Biochemist: The target is a bacterial glycine cleavage system H protein: MSNPNLKFARTHEWVLSEGETAKVGISDFAVKELTDLVFMQLPGVGSEMKVGEVFGEVESVKAVSDLYGPVSGTVAAVNSELPGNLQWLSDDPFGKGWIAEIKLADRKELEALMSQDEYVKFCESQAH

The starting binder is a nanobody: EVQLVESGGGLVQAGGSLRLSCVASGITIDDNALAWYRQPPGNERDWVATIYLSRTAYADSVKGRFTVSRDNAKNTLYLQMNSLEPEDTATYYCWDWQAKIWGQGTLVTVSS

A model of the two together, with the target as the first chain:
């Protein structure tokens, strides 16, 4: 059974909501496409995340990929150990691989995101 | 043979400073992402800082006290450690993200 509080953006960010807060990360699908990760830019605590706007970066040896806000809110915490433990993004993407925790500005934005089942189908359609 | 060799560790009083060095041989570090990690006695290896091109990142526990830098002409990574605390006691390792190699480590002991 999929977690109803776990949602995905088309740009491969995930949101795990709990009440007025949510954790944000990137899917293991996206991490696998990037290959060997070497650097990550986290957002600043206290900064504002906005839907569709860049909030961070992840880099592999071959590419830089921007991270886009899947929802809007204020960054309350960041996973400050993540830049030194980039393997968590593939090994435990929804646990240790969290990037930022935000205080949600508008919970209705969650309705525009995909469920996990919808996201899996979306990713399968991209492979063809 | 590719090697990373750390030096500069030692015994220091709380509030003091040390500068660690990590000299690379067999590779050029210019475009690599380089990092410092530390392993407190009996604990796992913890991330300290990374430098990639002109960008740096730090673990929260060291922000404002530690500075990572490099000198490409000397093929050397540095860690300047200020305002040292007993909790900073550890063996410090350098890591090259592209080459996927560790140094041998240098011990830092901070006494109260």
């Amino acid at each position: 059974m999929s977690n109803p509080n776990l949602k995905f953006a088309r740009t491969h960010e995930w949101v795990l909501s709990e009440g007025e807060t949510a954790k944000v990360g990137i899917s293991d699908f996206a991490v696998k496409e990037l290959t060997d990760l070497v650097f990550m830019q986290l957002p600043g605590v206290g900064s504002e995340m906005k839907v569709g706007e860049v909030f961070g970066e992840v880099e592999s040896v071959k590419a830089v990929s921007d991270l886009y806000g899947p929802v809007s809110g204020t960054v309350a915490a960041v996973n400050s150990e993540l830049p030194g433990n980039l393997q968590w993004l593939s090994d435990d993407p929804f646990g240790k691989g969290w990037i930022a925790e935000i205080k949600l500005a508008d919970r209705k934005e969650l309705e525009a995101l995909m469920s996990q089942d919808e996201y899996v189908k979306f990713c399968e359609s991209q492979a063809h | 043979e590719v090697q990373l060799v750390e030096s500069g560790g030692g015994l220091v009083q709380a509030g003091g400073s040390l500068r660690l060095s990590c000299v690379a041989s067999g590779i050029t570090i210019d475009d690599n992402a380089l990092a410092w990690y530390r392993q407190p006695p009996g604990n796992e290896r913890d991330w300290v800082a990374t430098i990639y091109l002109s960008r740096t990142a730090y673990a929260d526990s060291v922000k404002g006290r530690f500075t990572v830098s490099r000198d490409n002409a000397k093929n050397t990574l540095y860690l300047q450690m200020n305002s040292l605390e007993p909790e900073d006691t550890a063996t410090y390792y350098c890591w090259d993200w592209q080459a996927k190699i560790w140094g041998q480590g240098t011990l830092v002991t901070v006494s109260s």

How does it sit on the target?

Structural biologist: Every structure and effect on binding here comes from a prediction model, so treat them as plausible estimates, not measurements. Residues are numbered sequentially along each chain, not by an antibody scheme.

The binder's CDR2 gathers Thr50, Tyr52, Arg55 and Ala57 around target Phe39, with Arg55 also forming salt bridges to target Glu57 and Glu59. Ala33 in CDR1 touches target Val38. In CDR3, Trp97 lies against target Val38, Gly84 and Leu86, while Lys100 pairs with target Asp36. From the framework, Tyr37 hydrogen-bonds to the backbone of target Gly84, Trp47 covers target Glu81, Pro83 and Gly84, and Asp60 hydrogen-bonds to target Ser80.

Biochemist: The first step edits the binder with Tyr58→Lys. What happens?

Structural biologist: It outperforms the start in silico and becomes the current lead. This CDR2 tyrosine only grazes target Ser80, and the lysine has no lasting contact with the target, so the contacts don't explain the gain.

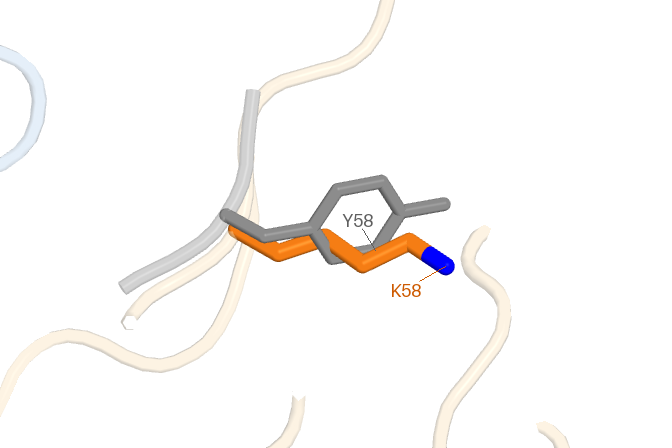
Tyr58→Lys, with the old side chain gray and the new one orange; target residues, blue in other close-ups, are too distant to be drawn. The close-ups each come from a single predicted structure, whose polar contacts are dashed; some don't hold up in repeat predictions, and the text doesn't count them.

Biochemist: What about Arg55→Val/Ala57→Gln, also in CDR2?

Structural biologist: The predicted effect is positive, and both edits are kept. Val55 gives up the arginine's salt bridges but stays against target Phe39. Where Ala57 only brushes target Pro83, Gln57 rests on both Phe39 and Pro83 and hydrogen-bonds to the backbone of target Met40. Binder Lys100 gains packing against target Asp36, while binder Ala33 and Thr50 lose theirs. The glutamine's reach may outweigh the lost charge pairs, but neither edit can be credited alone.

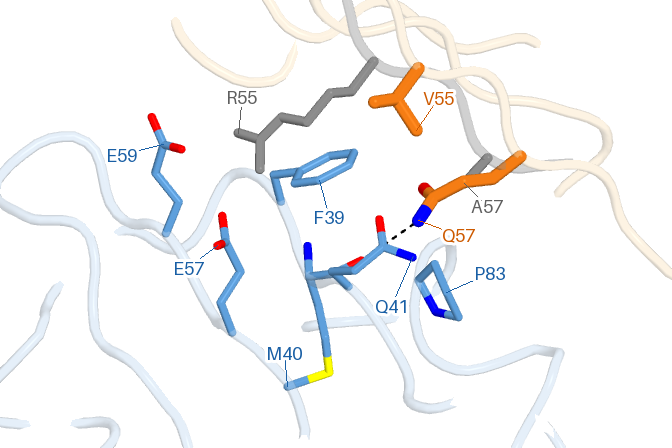
Arg55→Val/Ala57→Gln beside target Phe39, Met40, Glu57, Glu59 and Pro83.

Biochemist: How does Trp97→Ala fare in CDR3?

Structural biologist: It underperforms the current lead in silico, so tryptophan stays. Alanine still touches target Val38 but no longer reaches Leu86. A methyl group is probably too small to span this hydrophobic surface as the indole ring does.

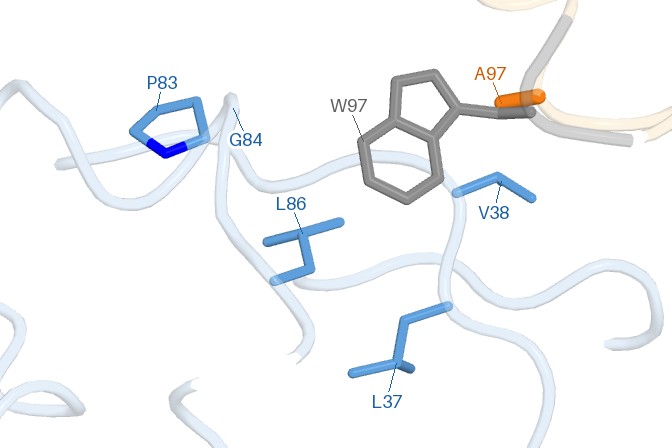
Trp97→Ala with target Val38, Gly84 and Leu86.

Biochemist: And Tyr52→Asn/Gln57→Met?

Structural biologist: That pair is far inferior by the score and is dropped. It removes Tyr52, which touches target Phe39 and hydrogen-bonds to target Glu59, along with the Gln57 amide that bonds to target Met40. The variant cannot be placed reliably, so its contacts are unknown and the blame cannot be divided.

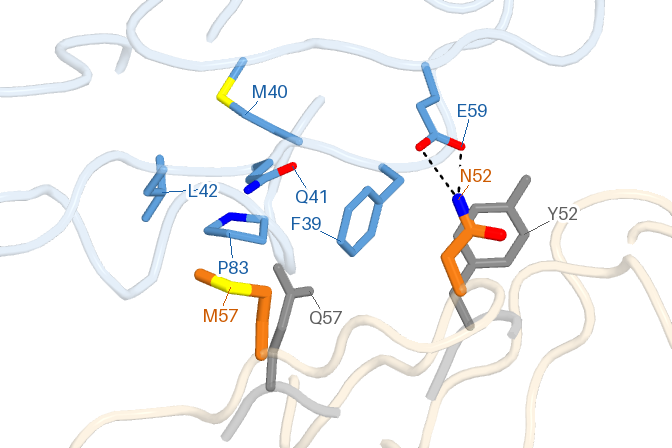
Tyr52→Asn/Gln57→Met near target Phe39, Met40, Glu59 and Pro83.

Biochemist: What does Tyr52→Phe do on its own?

Structural biologist: The predicted effect is strongly negative, and tyrosine is retained. No dependable binding arrangement emerges. Since phenylalanine lacks only the hydroxyl, the likely inference is that the hydrogen bond to target Glu59 matters and a ring beside target Phe39 is insufficient.

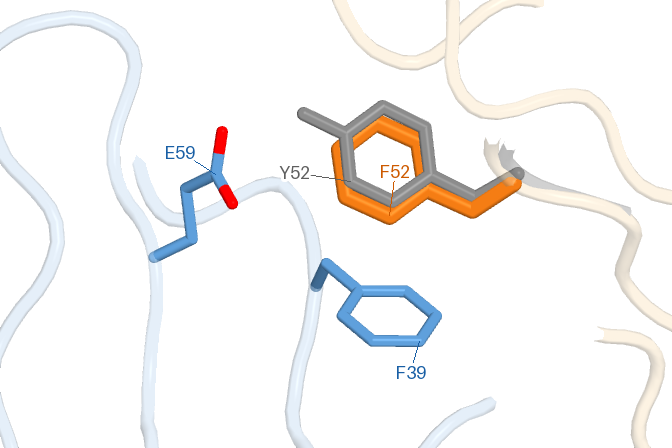
Tyr52→Phe laid onto the earlier design's pose, with target Phe39 and Glu59.

Biochemist: What about its neighbour, with Leu53→Arg?

Structural biologist: This edit is superior by the score and joins the current lead. Leucine makes no consistent target contact, whereas arginine just reaches target Glu59. A positive charge near that acidic side chain may help, though such a faint contact makes the explanation tentative.

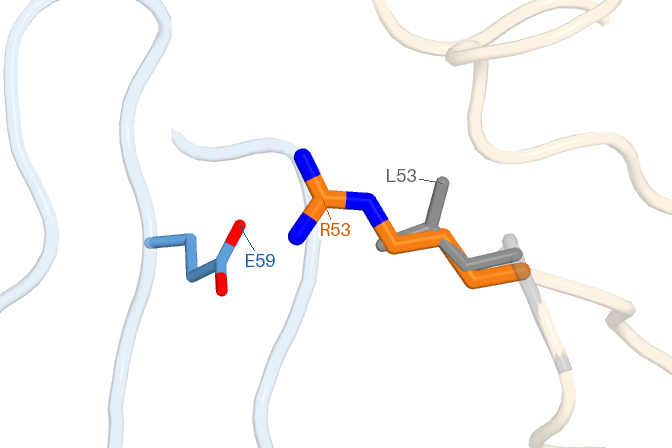
Leu53→Arg with target Glu59.

Biochemist: How does Tyr52→Arg/Gln98→Asn compare?

Structural biologist: It underperforms in silico, and neither edit is kept. Arg52 stays against target Phe39 and replaces the hydrogen bond to Glu59 with a salt bridge. In CDR3, Gln98 rests on target Val38, but the shorter asparagine only skims Val38 and Val61. Either edit could be responsible; the new salt bridge does not carry the pair.

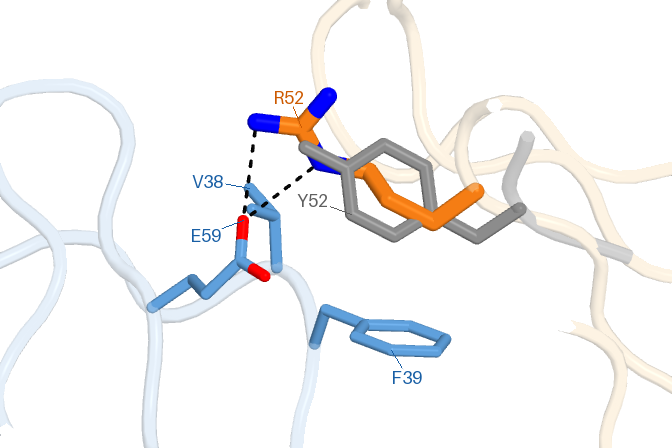
Tyr52→Arg beside target Val38, Phe39 and Glu59.

Biochemist: And Gln98→Ile alone?

Structural biologist: Its predicted effect is negative, so glutamine remains. Both side chains lie against target Val38, and binder Ala33 even gains contact there. Isoleucine would seem a natural partner for valine, and the contacts leave the loss unexplained.

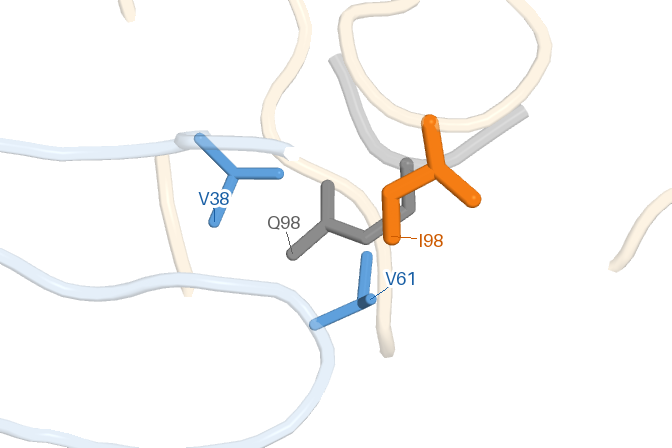
Gln98→Ile with target Val38 and Val61.

Biochemist: Further along CDR3, what comes of Lys100→Thr?

Structural biologist: It is inferior by the score and is set aside. Lysine lies against target Asp36, while threonine loses touch with the target. A short, neutral side chain presumably offers that aspartate neither the reach nor the complementary charge.

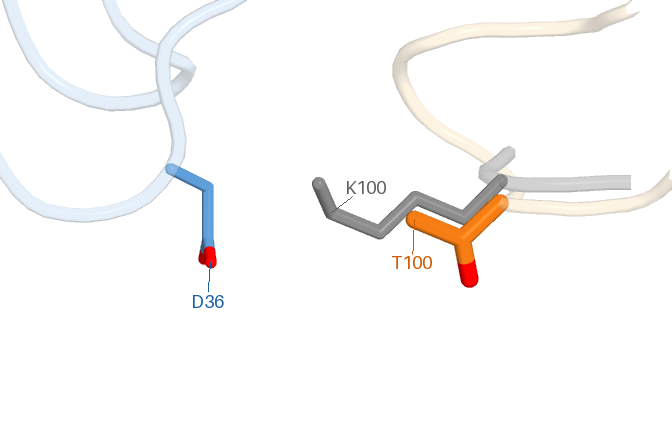
Lys100→Thr with target Asp36.

Biochemist: What is the result of Ala33→Trp/Trp97→Tyr?

Structural biologist: The pair underperforms by a wide margin in silico and is discarded. In the current lead, Ala33 sits at the edge of contact with target Val38, and Trp97 spans target Val38, Gly84 and Leu86. The variant has no trustworthy placement. Crowding at binder position 33 and reduced coverage at 97 are both possible, but this step cannot separate them.

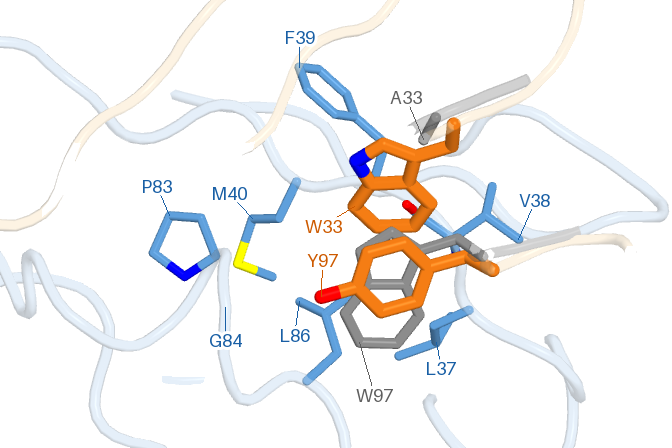
Ala33→Trp/Trp97→Tyr laid onto the earlier design's pose, with target Val38, Phe39, Gly84 and Leu86.

Biochemist: Back in CDR2, how about Gln57→Trp?

Structural biologist: It is far inferior by the score, so Gln57 stays. Glutamine fits against target Phe39 and Pro83 while bonding to the Met40 backbone. The prediction settles on no clear pose with tryptophan, whose rigid bulk probably cannot reproduce that fit and bond.

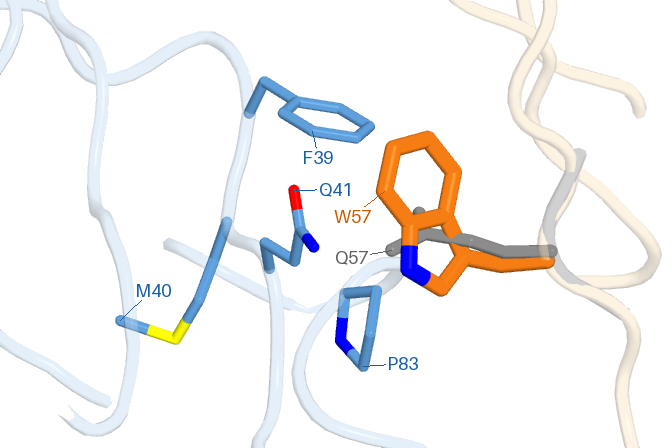
Gln57→Trp laid onto the earlier design's pose, with target Phe39, Met40, Gln41 and Pro83.

Biochemist: And Val55→Trp/Gln57→Val?

Structural biologist: The predicted effect is strongly negative, leaving the current lead unchanged. Trp55 keeps target Phe39 and adds Gln41. Val57 still touches target Phe39 and Pro83, but its side chain cannot hydrogen-bond to Met40. Binder Ala33 and Thr50 regain packing, while Lys100 loses its packing on target Asp36. The missing backbone bond is a plausible cause, though bulk at binder position 55 could also hurt.

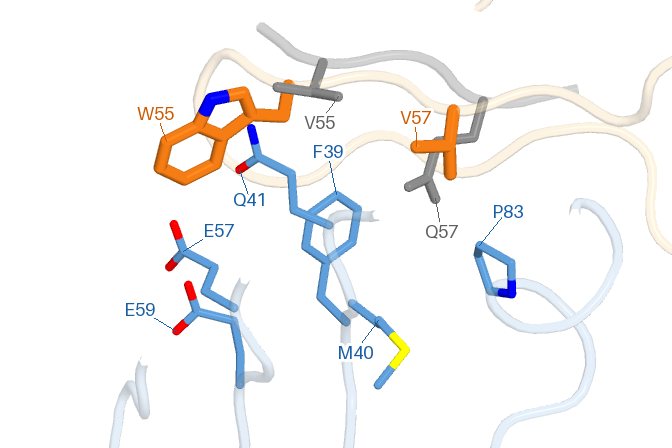
Val55→Trp/Gln57→Val among target Phe39, Met40, Gln41 and Pro83.

Biochemist: What happens with Val55→Ile/Trp97→Ser?

Structural biologist: It underperforms heavily in silico, and both edits are dropped. Isoleucine meets target Phe39 as valine does. Serine keeps target Val38 but loses Gly84 and Leu86. That echoes the alanine edit at binder position 97 and suggests the missing ring matters, although isoleucine may contribute to the loss.

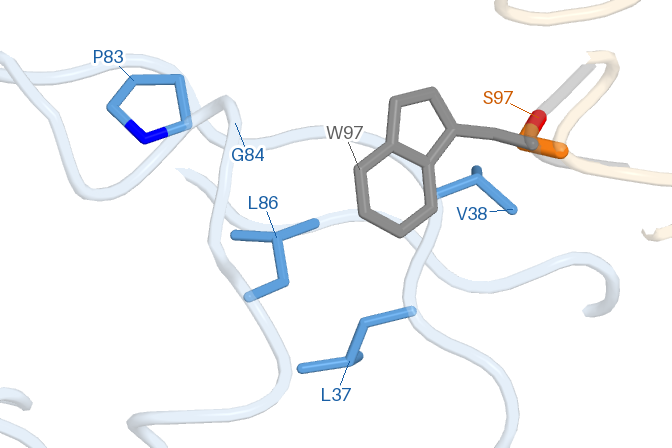
Trp97→Ser with target Val38, Gly84 and Leu86.

Biochemist: In CDR1, what does Ala33→Leu do?

Structural biologist: By the score it is far inferior, so alanine stays. Alanine only brushes target Val38, and with leucine the complex cannot be modelled confidently. Together with the earlier tryptophan variant, this suggests little room for a larger side chain.

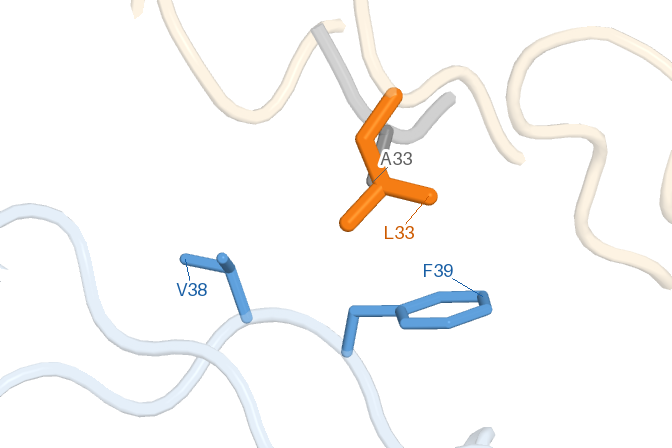
Ala33→Leu beside target Val38 and Phe39.

Biochemist: How does Gln57→Ile/Gln98→Trp fare?

Structural biologist: Its predicted effect is large and negative, and neither edit carries forward. The binder loses the glutamine that bonds to target Met40 and the one resting on target Val38. Without a reliable pose, the new contacts are unknown, and either replacement could be at fault.

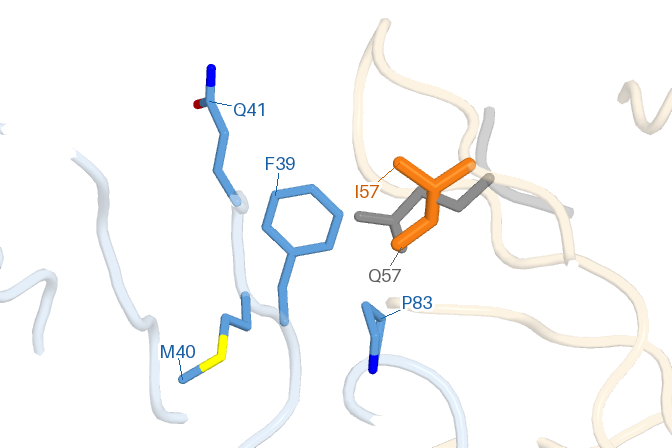
Gln57→Ile with target Phe39, Met40, Gln41 and Pro83.

Biochemist: What about Gln98→Gly?

Structural biologist: It greatly underperforms the current lead in silico and is not adopted. Glutamine's packing against target Val38 dwindles to glancing contact with Val38 and Val61. Losing the side chain probably costs support, and glycine may also make CDR3 more flexible.

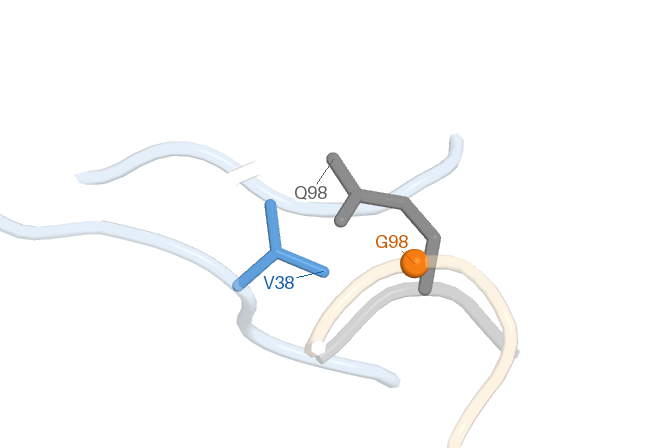
Gln98→Gly with target Val38.

Biochemist: And Ala33→Gly/Lys100→Arg?

Structural biologist: The pair is inferior by the score, so the current lead stands. Gly33 loses alanine's light touch on target Val38. Arg100 stays against target Asp36 and adds a hydrogen bond to the backbone of target Leu37. That extra bond does not yield a net gain, and the effects of the two edits cannot be separated.

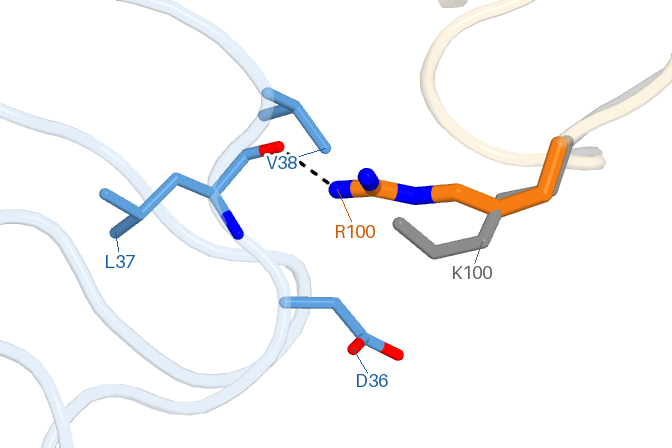
Lys100→Arg beside target Asp36, Leu37 and Val38.

Biochemist: Which design comes out best overall?

Structural biologist: The one carrying Leu53→Arg/Arg55→Val/Ala57→Gln/Tyr58→Lys. It far outperforms the start in silico, and its interface is predicted with confidence.

Its sequence is: EVQLVESGGGLVQAGGSLRLSCVASGITIDDNALAWYRQPPGNERDWVATIYRSVTQKADSVKGRFTVSRDNAKNTLYLQMNSLEPEDTATYYCWDWQAKIWGQGTLVTVSS

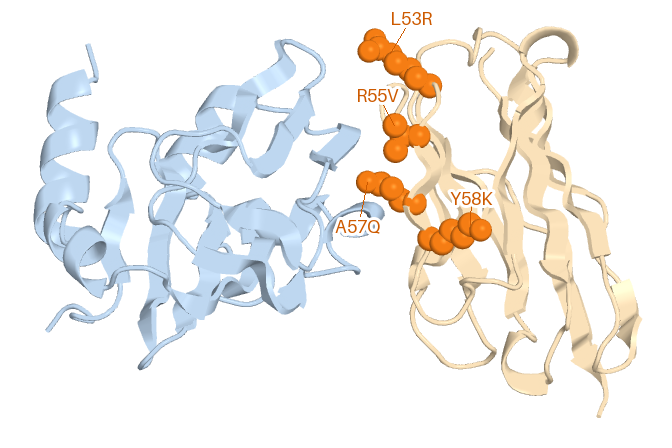
The whole final complex, with the target pale blue, the binder pale orange and side chains that differ from the start as orange spheres.

Biochemist: So what does this target want from a binder?

Structural biologist: The predictions favor covering the hydrophobic surface around target Val38 and Phe39 while making specific hydrogen bonds beside it. In CDR2, that means Tyr52, with its ring on target Phe39 and its hydroxyl toward Glu59, and Gln57, whose amide reaches the target Met40 backbone. Compact Val55 is favored in combination with that glutamine. Binder Arg53 and Lys58 each help despite little direct contact, possibly because the target is acidic.

In CDR3, the predictions favor the broad ring of Trp97 across target Val38, Gly84 and Leu86, Gln98 against target Val38, and long, positive Lys100 beside target Asp36. Framework Tyr37, Trp47 and Asp60 meet the target from Ser80 to Gly84, though no step tests them.

They disfavor enlarging binder Ala33, shrinking Trp97 or Lys100, removing the Tyr52 hydroxyl, and replacing Gln57 or Gln98 with hydrophobic side chains; glycine at 98 also fares poorly. Added bulk or an extra contact is not enough by itself to improve predicted binding.